Scientist: The binder covers a stretch of helix and neighbouring loops on a MobA/VirD2-like nuclease domain-containing protein from Schaedlerella arabinosiphila.

The target is: MKKERLCKNINVNGYDNPDAIDKTIGYIYRTNDKSPLPIYCYGCIEWPPTYDRLIKEYHLVRETSQTNTSDQQLMHFIISFNIPVQNVTEIHFHFSDDIAKLFCNEYQICYSYHTDNGHPHFHYIVSTTSYIDGKPFLSNDRMSCYESQIYSLANTYGFIFLLERVVENV

The starting minibinder is: MREAYPAPPIRNVDFSVKLARRFREEALREGEDLTILLYMPLNDPKGRELVRRLRAEGFEVRIVEL

A model of the two together, with the target as the first chain:
Amino acid sequence: MKKERLCKNINVNGYDNPDAIDKTIGYIYRTNDKSPLPIYCYGCIEWPPTYDRLIKEYHLVRETSQTNTSDQQLMHFIISFNIPVQNVTEIHFHFSDDIAKLFCNEYQICYSYHTDNGHPHFHYIVSTTSYIDGKPFLSNDRMSCYESQIYSLANTYGFIFLLERVVENV
Amino acid sequence: MREAYPAPPIRNVDFSVKLARRFREEALREGEDLTILLYMPLNDPKGRELVRRLRAEGFEVRIVEL
């Protein structure tokens, strides 16, 4: 039985400033660095994706919505593997991509692979505006549904979450 | 050539048309017109309506069968 431990961090608050999309997408792809990271995304409207197109797409979907009045512009979460970086395989990348696919029928999602801090981890940026109909990311119940699907998906890969921490800002 | 795409499912044709117009305006401002790449089952009624409405407005639409 192969069980690998995961840690998950979800930060669903604190992304309500006007430049949150620009700064957070720029951060996960390290666009100010010498070697920016490759784009992985679903719900990509223009092809091929670039950092600027991805940022514009998130903004344009949000601007086109007539029903999303929330200031929260994105959801950012991290999936970390409790293994050395050299032990990462295709299975970890397939799992990480399948996580993104859970969202893409409704929301734009992009993600990147990071190896800093000694642990392999994936950053996910999810738009809070549906690119299907412009409706907002509605509730804690909606996120709980996605979290349940992530846990179920992890189990099919033989992965277990160690601890779950949710950071809430008031 | 710039290409764009709505992911399935297509549930709100009016919103999809609004979104396509916004992306076309942006592409034209940058000196390119937009081709819509629509990933859909060929028998999807809302997808067919979206294609019809986009082509009526002069969009180039290519269907990629799912």

What does that surface offer?

Colleague: Target Ile45, Leu60, Thr64 and Ile132 provide packing surfaces, with charged Glu46, Lys56, Glu63 and Glu106 around them. The binder lays its first helix and the preceding loop across this patch. All structures and binding effects here are predictions from computer-generated interfaces, not measurements.

Scientist: In the binder, do lysine in place of Glu3, valine in place of Phe15 and lysine in place of Glu30 leave binding unchanged?

Colleague: No, predicted binding goes down, and no reliable pose emerges. Valine probably cannot fill the space of Phe15 against target Thr64 and Ile132 to Gly134, while Lys30 puts a like charge where glutamate pairs with target Lys56.

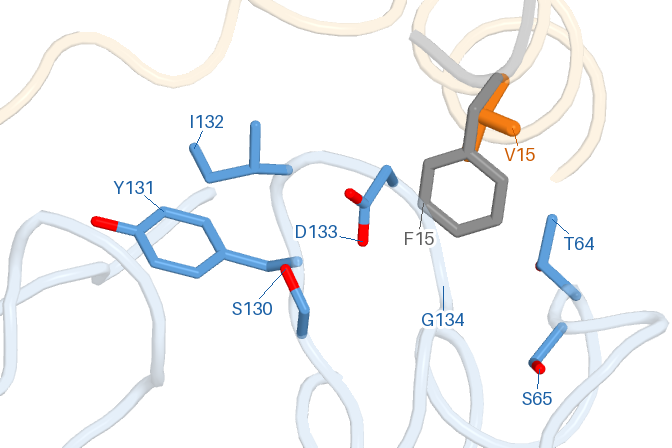
Valine in place of Phe15, overlaid near target Thr64 and Ile132; old side chains are gray, new ones orange and target residues blue. Only one of the repeated predictions is pictured each time, with dashes for its possible hydrogen bonds; some don't hold up in repeat predictions, and the text doesn't count them.

Scientist: Judge leucine in place of Arg11, arginine in place of Glu26 and leucine in place of Glu30: does binding drop?

Colleague: Yes, it is predicted to drop, with no dependable pose. The leucines cannot form the salt bridges from Arg11 to target Glu106 and Glu30 to target Lys56, a plausible cause.

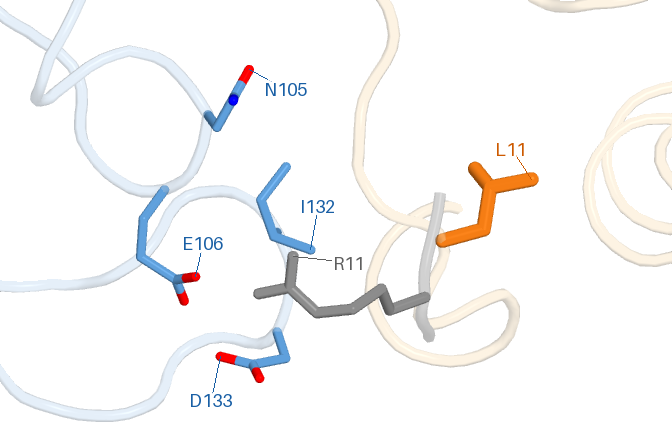
Leucine in place of Arg11, overlaid near target Glu106 and Ile132.

Scientist: Is it true that phenylalanine in place of Arg2, alanine in place of Glu30 and aspartate in place of Glu32 weaken binding?

Colleague: Yes, in the prediction, and the pose is uncertain. Positions 2 and 32 have little target contact, so suspicion falls on the lost Glu30 salt bridge.

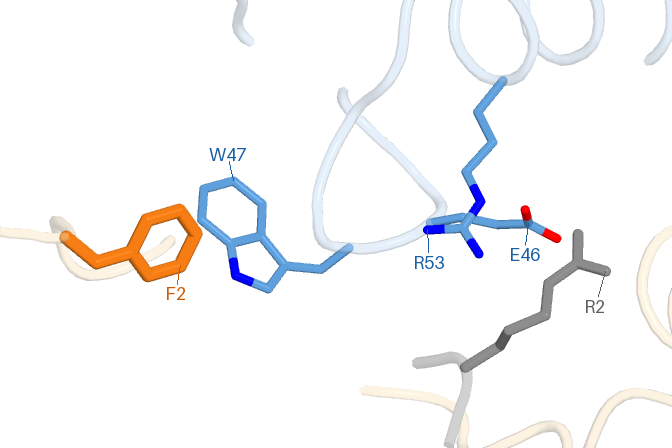
Phenylalanine in place of Arg2, overlaid near target Glu46 and Trp47.

Scientist: Evaluate asparagine in place of Arg11, tyrosine in place of Ser16 and tryptophan in place of Arg22.

Colleague: Predicted affinity decreases, and the placement is unreliable. Removing the arginines that pair with target Glu106 and Glu63 may matter, as may added bulk beside target Ile132.

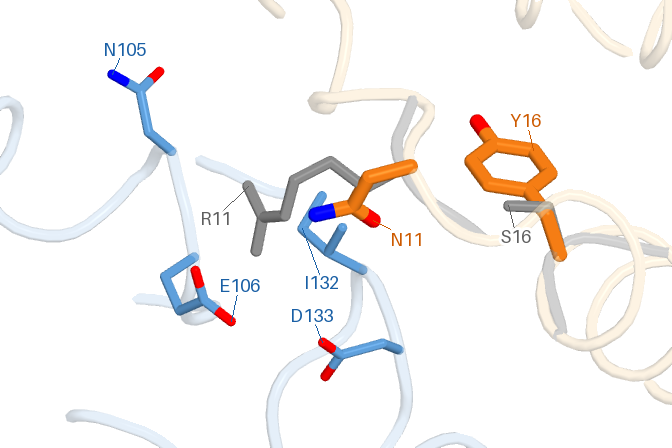
Asparagine in place of Arg11 and tyrosine in place of Ser16, overlaid near target Glu106 and Ile132.

Scientist: What happens with serine in place of Ala7, aspartate in place of Glu30 and serine in place of Asn43?

Colleague: Predicted binding is roughly unchanged, so the starting design remains the incumbent, our best so far. The shorter acid still reaches target Lys56, and both loop positions stay out of steady contact.

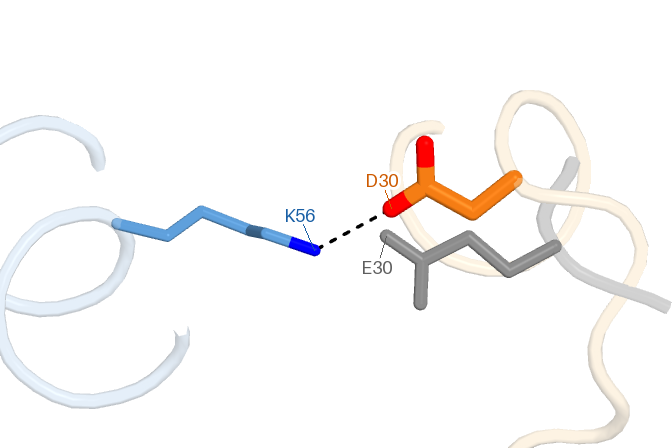
Aspartate in place of Glu30, beside target Lys56.

Scientist: Do tyrosine in place of Arg2, isoleucine in place of Glu3 and arginine in place of Pro9 leave binding unchanged?

Colleague: No, predicted binding goes up, and all three carry forward. Ile3, on the first strand, packs against target Glu46, where the old acid only brushes target Trp47. Removing negative charge there may help. Tyr2 and Arg9 make only glancing contacts.

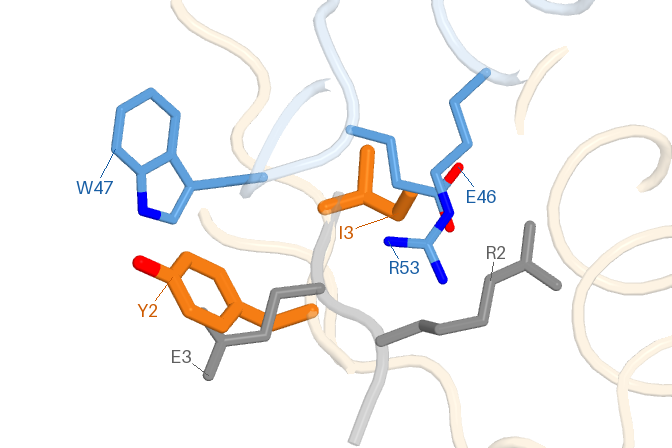
Tyrosine in place of Arg2 and isoleucine in place of Glu3, beside target Glu46 and Trp47.

Scientist: Judge arginine in place of Tyr2, aspartate in place of Asn12 and lysine in place of Arg22: does binding drop?

Colleague: No, it climbs in the model, giving a new incumbent. Lys22 gives up the salt bridge to target Glu63 but lies against target Leu60 and Thr64. The other two positions keep similar contacts, leaving the gain largely unexplained.

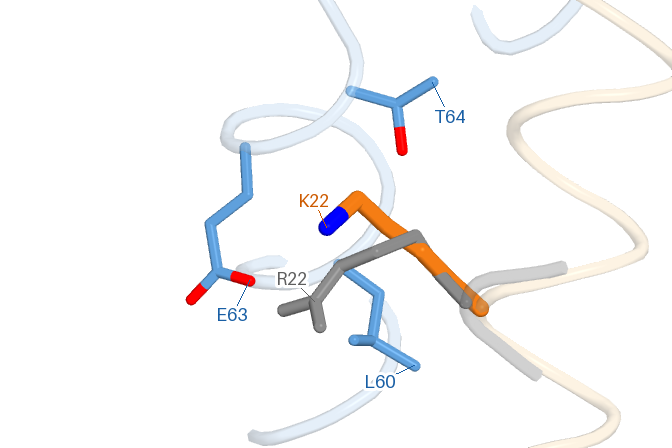
Lysine in place of Arg22, beside target Leu60, Glu63 and Thr64.

Scientist: Am I right that tyrosine in place of Ile10, asparagine in place of Phe15 and histidine in place of Lys18 bind more poorly than the incumbent?

Colleague: Yes, far more poorly by prediction, with no settled pose. Ile10 and Lys18 only graze the target, so exchanging the well-packed Phe15 ring for a small polar group is the likeliest cause.

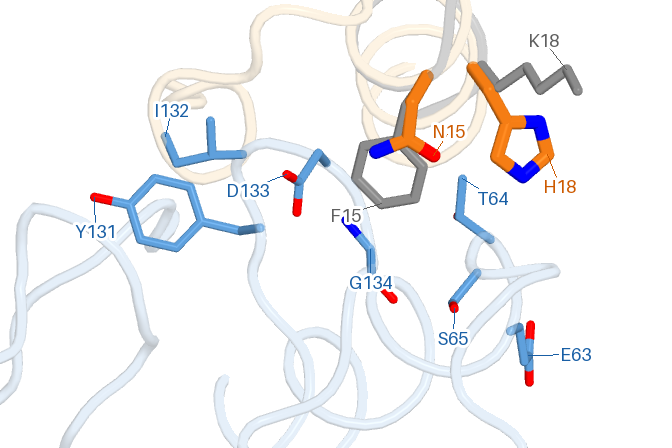
Asparagine in place of Phe15 and histidine in place of Lys18, overlaid near target Thr64 and Ile132.

Scientist: Evaluate leucine in place of Arg2, glutamate in place of Lys22 and leucine in place of Ala27.

Colleague: There is no discernible effect on computed affinity, and the incumbent stays. Leu27 gains packing on target Lys56, Glu57 and Leu60, but Glu22 loosens its contacts and two salt bridges disappear nearby. These may cancel.

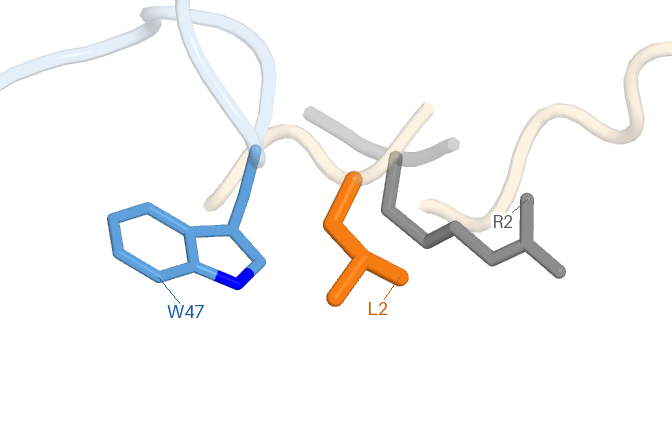
Leucine in place of Arg2, beside target Trp47.

Scientist: What happens with serine in place of Tyr5, leucine in place of Lys22 and leucine in place of Phe23?

Colleague: Predicted binding improves greatly, and all three are kept. Ser5 forms a backbone-to-backbone hydrogen bond with target Ile45, which tyrosine lacks. Leu22 covers target Leu60, Glu63 and Thr64, while Leu23 meets Ile45 instead of the ring's partners, target Cys44, Glu57 and Leu60. The leucines plausibly suit this nonpolar patch, though no change is tested alone.

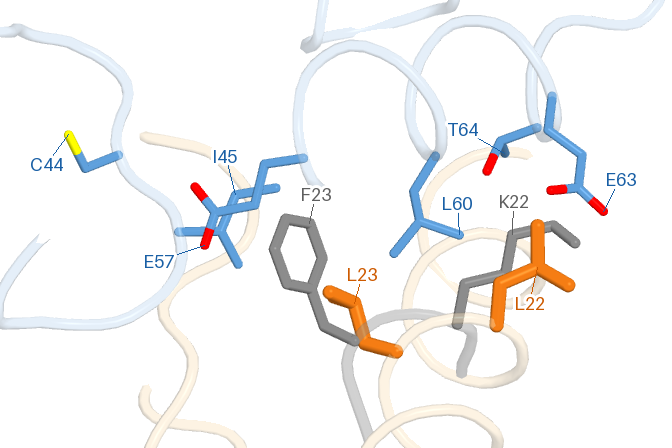
Leucines in place of Lys22 and Phe23, beside target Ile45, Leu60 and Thr64.

Scientist: Do valine in place of Ile3, arginine in place of Lys18 and isoleucine in place of Leu38 leave binding unchanged?

Colleague: No, modelled binding goes up, making this the incumbent. Lys18 hydrogen-bonds to target Gln66; arginine instead packs on it and bonds to the backbone of target Thr64, perhaps a firmer anchor. Val3 still only skims the target, and Ile38 has no steady contact.

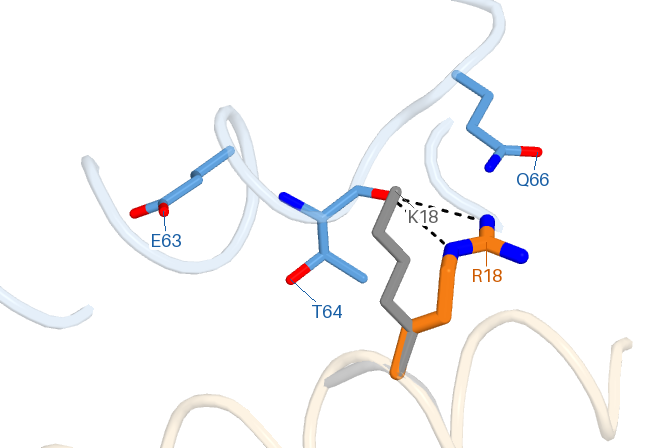
Arginine in place of Lys18, beside target Thr64 and Gln66.

Scientist: Judge lysine in place of Arg2, isoleucine in place of Leu19 and glutamate in place of Leu23: does binding drop?

Colleague: Yes, it drops sharply in the prediction, leaving no trustworthy pose. Both leucines rest on target Ile45 and Leu60. Burying a charge there is probably costly, and isoleucine's different branching may also fit poorly.

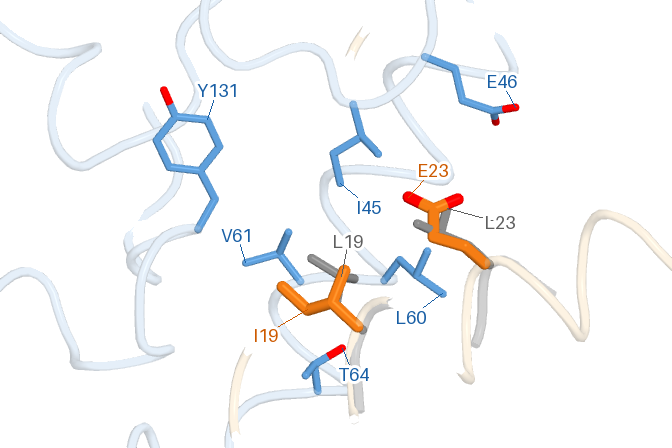
Glutamate in place of Leu23 and isoleucine in place of Leu19, overlaid near target Ile45 and Leu60.

Scientist: Is it true that lysine in place of Val3, tyrosine in place of Ser5 and aspartate in place of Pro41 weaken binding?

Colleague: Yes, the predicted loss is large. Lys3 and Asp41 make no steady contact, and Tyr5 loses the backbone bond to target Ile45. Its bulk may hold the two backbones apart.

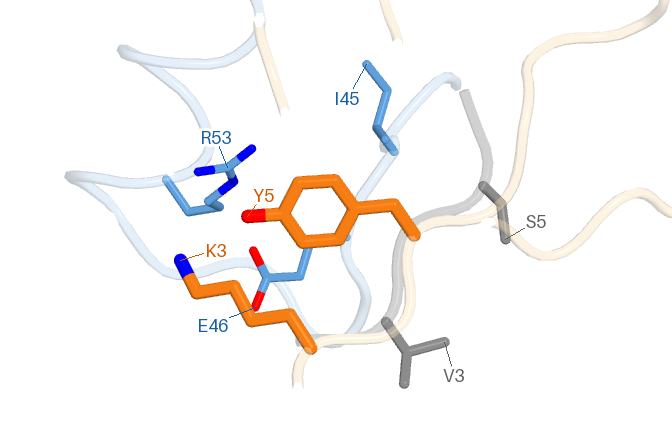
Tyrosine in place of Ser5 and lysine in place of Val3, near target Ile45 and Glu46, with the old binder overlaid.

Scientist: Evaluate alanine in place of Pro8, glutamine in place of Phe15 and glutamate in place of Leu19.

Colleague: Predicted affinity decreases steeply, without a credible pose. Pro8 and Phe15 rest on target Tyr131 and Ile132, and Leu19 on target Ile45, Leu60 and Thr64. Smaller or polar replacements probably strip away that hydrophobic packing.

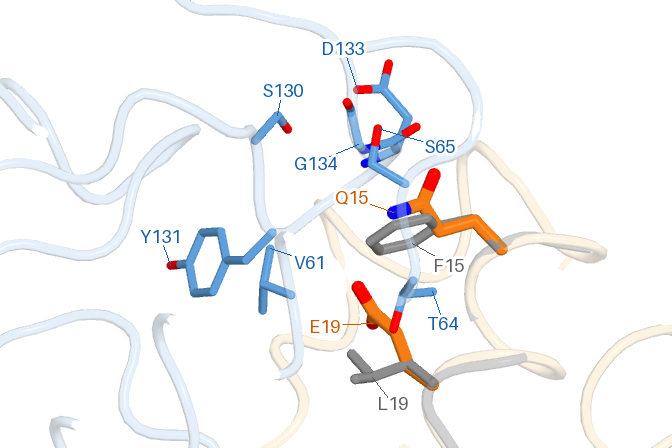
Glutamine in place of Phe15 and glutamate in place of Leu19, overlaid near target Thr64 and Tyr131.

Scientist: What happens with lysine in place of Arg2, valine in place of Ala4 and asparagine in place of Ser5?

Colleague: Little; predicted binding is comparable, and the incumbent stays. Lys2 preserves the salt bridge to target Glu46, and Asn5 the backbone bond to target Ile45. Val4 packs more closely on both, without evident benefit.

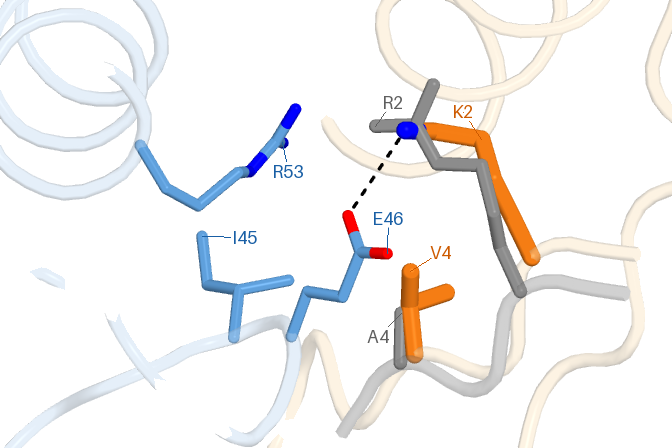
Lysine in place of Arg2 and valine in place of Ala4, beside target Ile45 and Glu46.

Scientist: Do leucine in place of Phe15, asparagine in place of Leu22 and serine in place of Glu26 leave binding unchanged?

Colleague: No, predicted binding goes far down, and the pose is unresolved. Smaller Leu15 and polar Asn22 may both weaken packing around target Thr64, and serine cannot replace the Glu26 salt bridge to target Lys56.

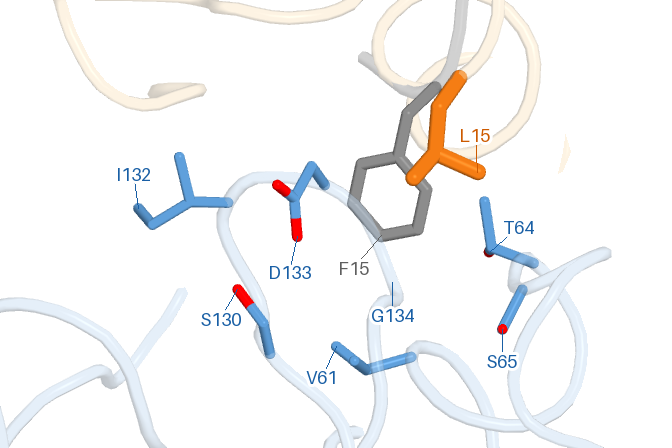
Leucine in place of Phe15, overlaid near target Thr64 and Ile132.

Scientist: Judge lysine in place of Val3, leucine in place of Phe15 and isoleucine in place of Leu19: does binding drop?

Colleague: Yes, it is predicted to drop heavily, with no convincing pose. Positions 15 and 19, around target Thr64, stay hydrophobic, suggesting that shape matters too, although Lys3 may share the blame.

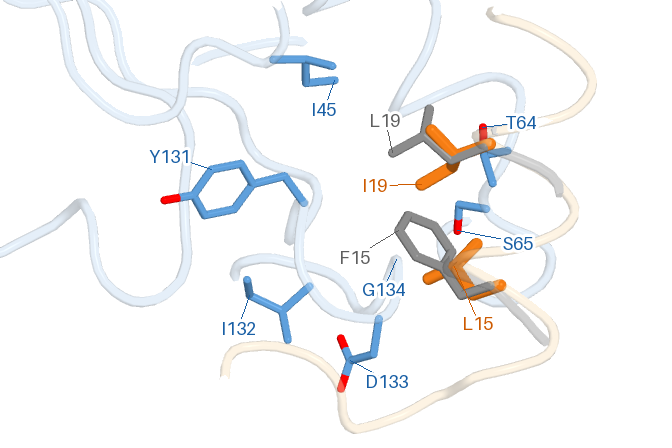
Leucine in place of Phe15 and isoleucine in place of Leu19, overlaid near target Ile45, Thr64 and Ile132.

Scientist: Which design is best overall?

Colleague: The one that introduces Val3, Arg18 and Ile38. It has a confident modelled interface and far better predicted binding than the start.

Its sequence is: MRVASPAPRIRDVDFSVRLARLLREEALREGEDLTILIYMPLNDPKGRELVRRLRAEGFEVRIVEL

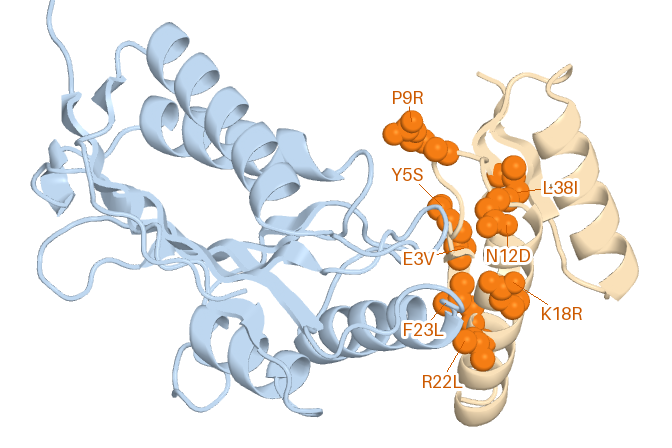
The final complex, with target pale blue, binder pale orange and changed side chains as orange spheres.

Scientist: So what does this target want?

Colleague: The predictions favor a hydrophobic helix face: Phe15 between target Thr64 and the Tyr131 to Gly134 loop, and leucines at 19, 22 and 23 over target Ile45, Leu60 and Thr64. They favor a compact residue at 5, bonding through its backbone to target Ile45, and Arg18 reaching the backbone of target Thr64.

Around the rim they favor complementary charges: a basic residue at 2 for target Glu46, Arg11 for target Glu106 and Asp133, and acids at 26 and 30 for target Lys56. They disfavor shrinking Phe15, reshaping Leu19, burying acids at 19 or 23, tyrosine at 5 and removing the charge at 30. Because changes always come in groups, each preference remains an inference.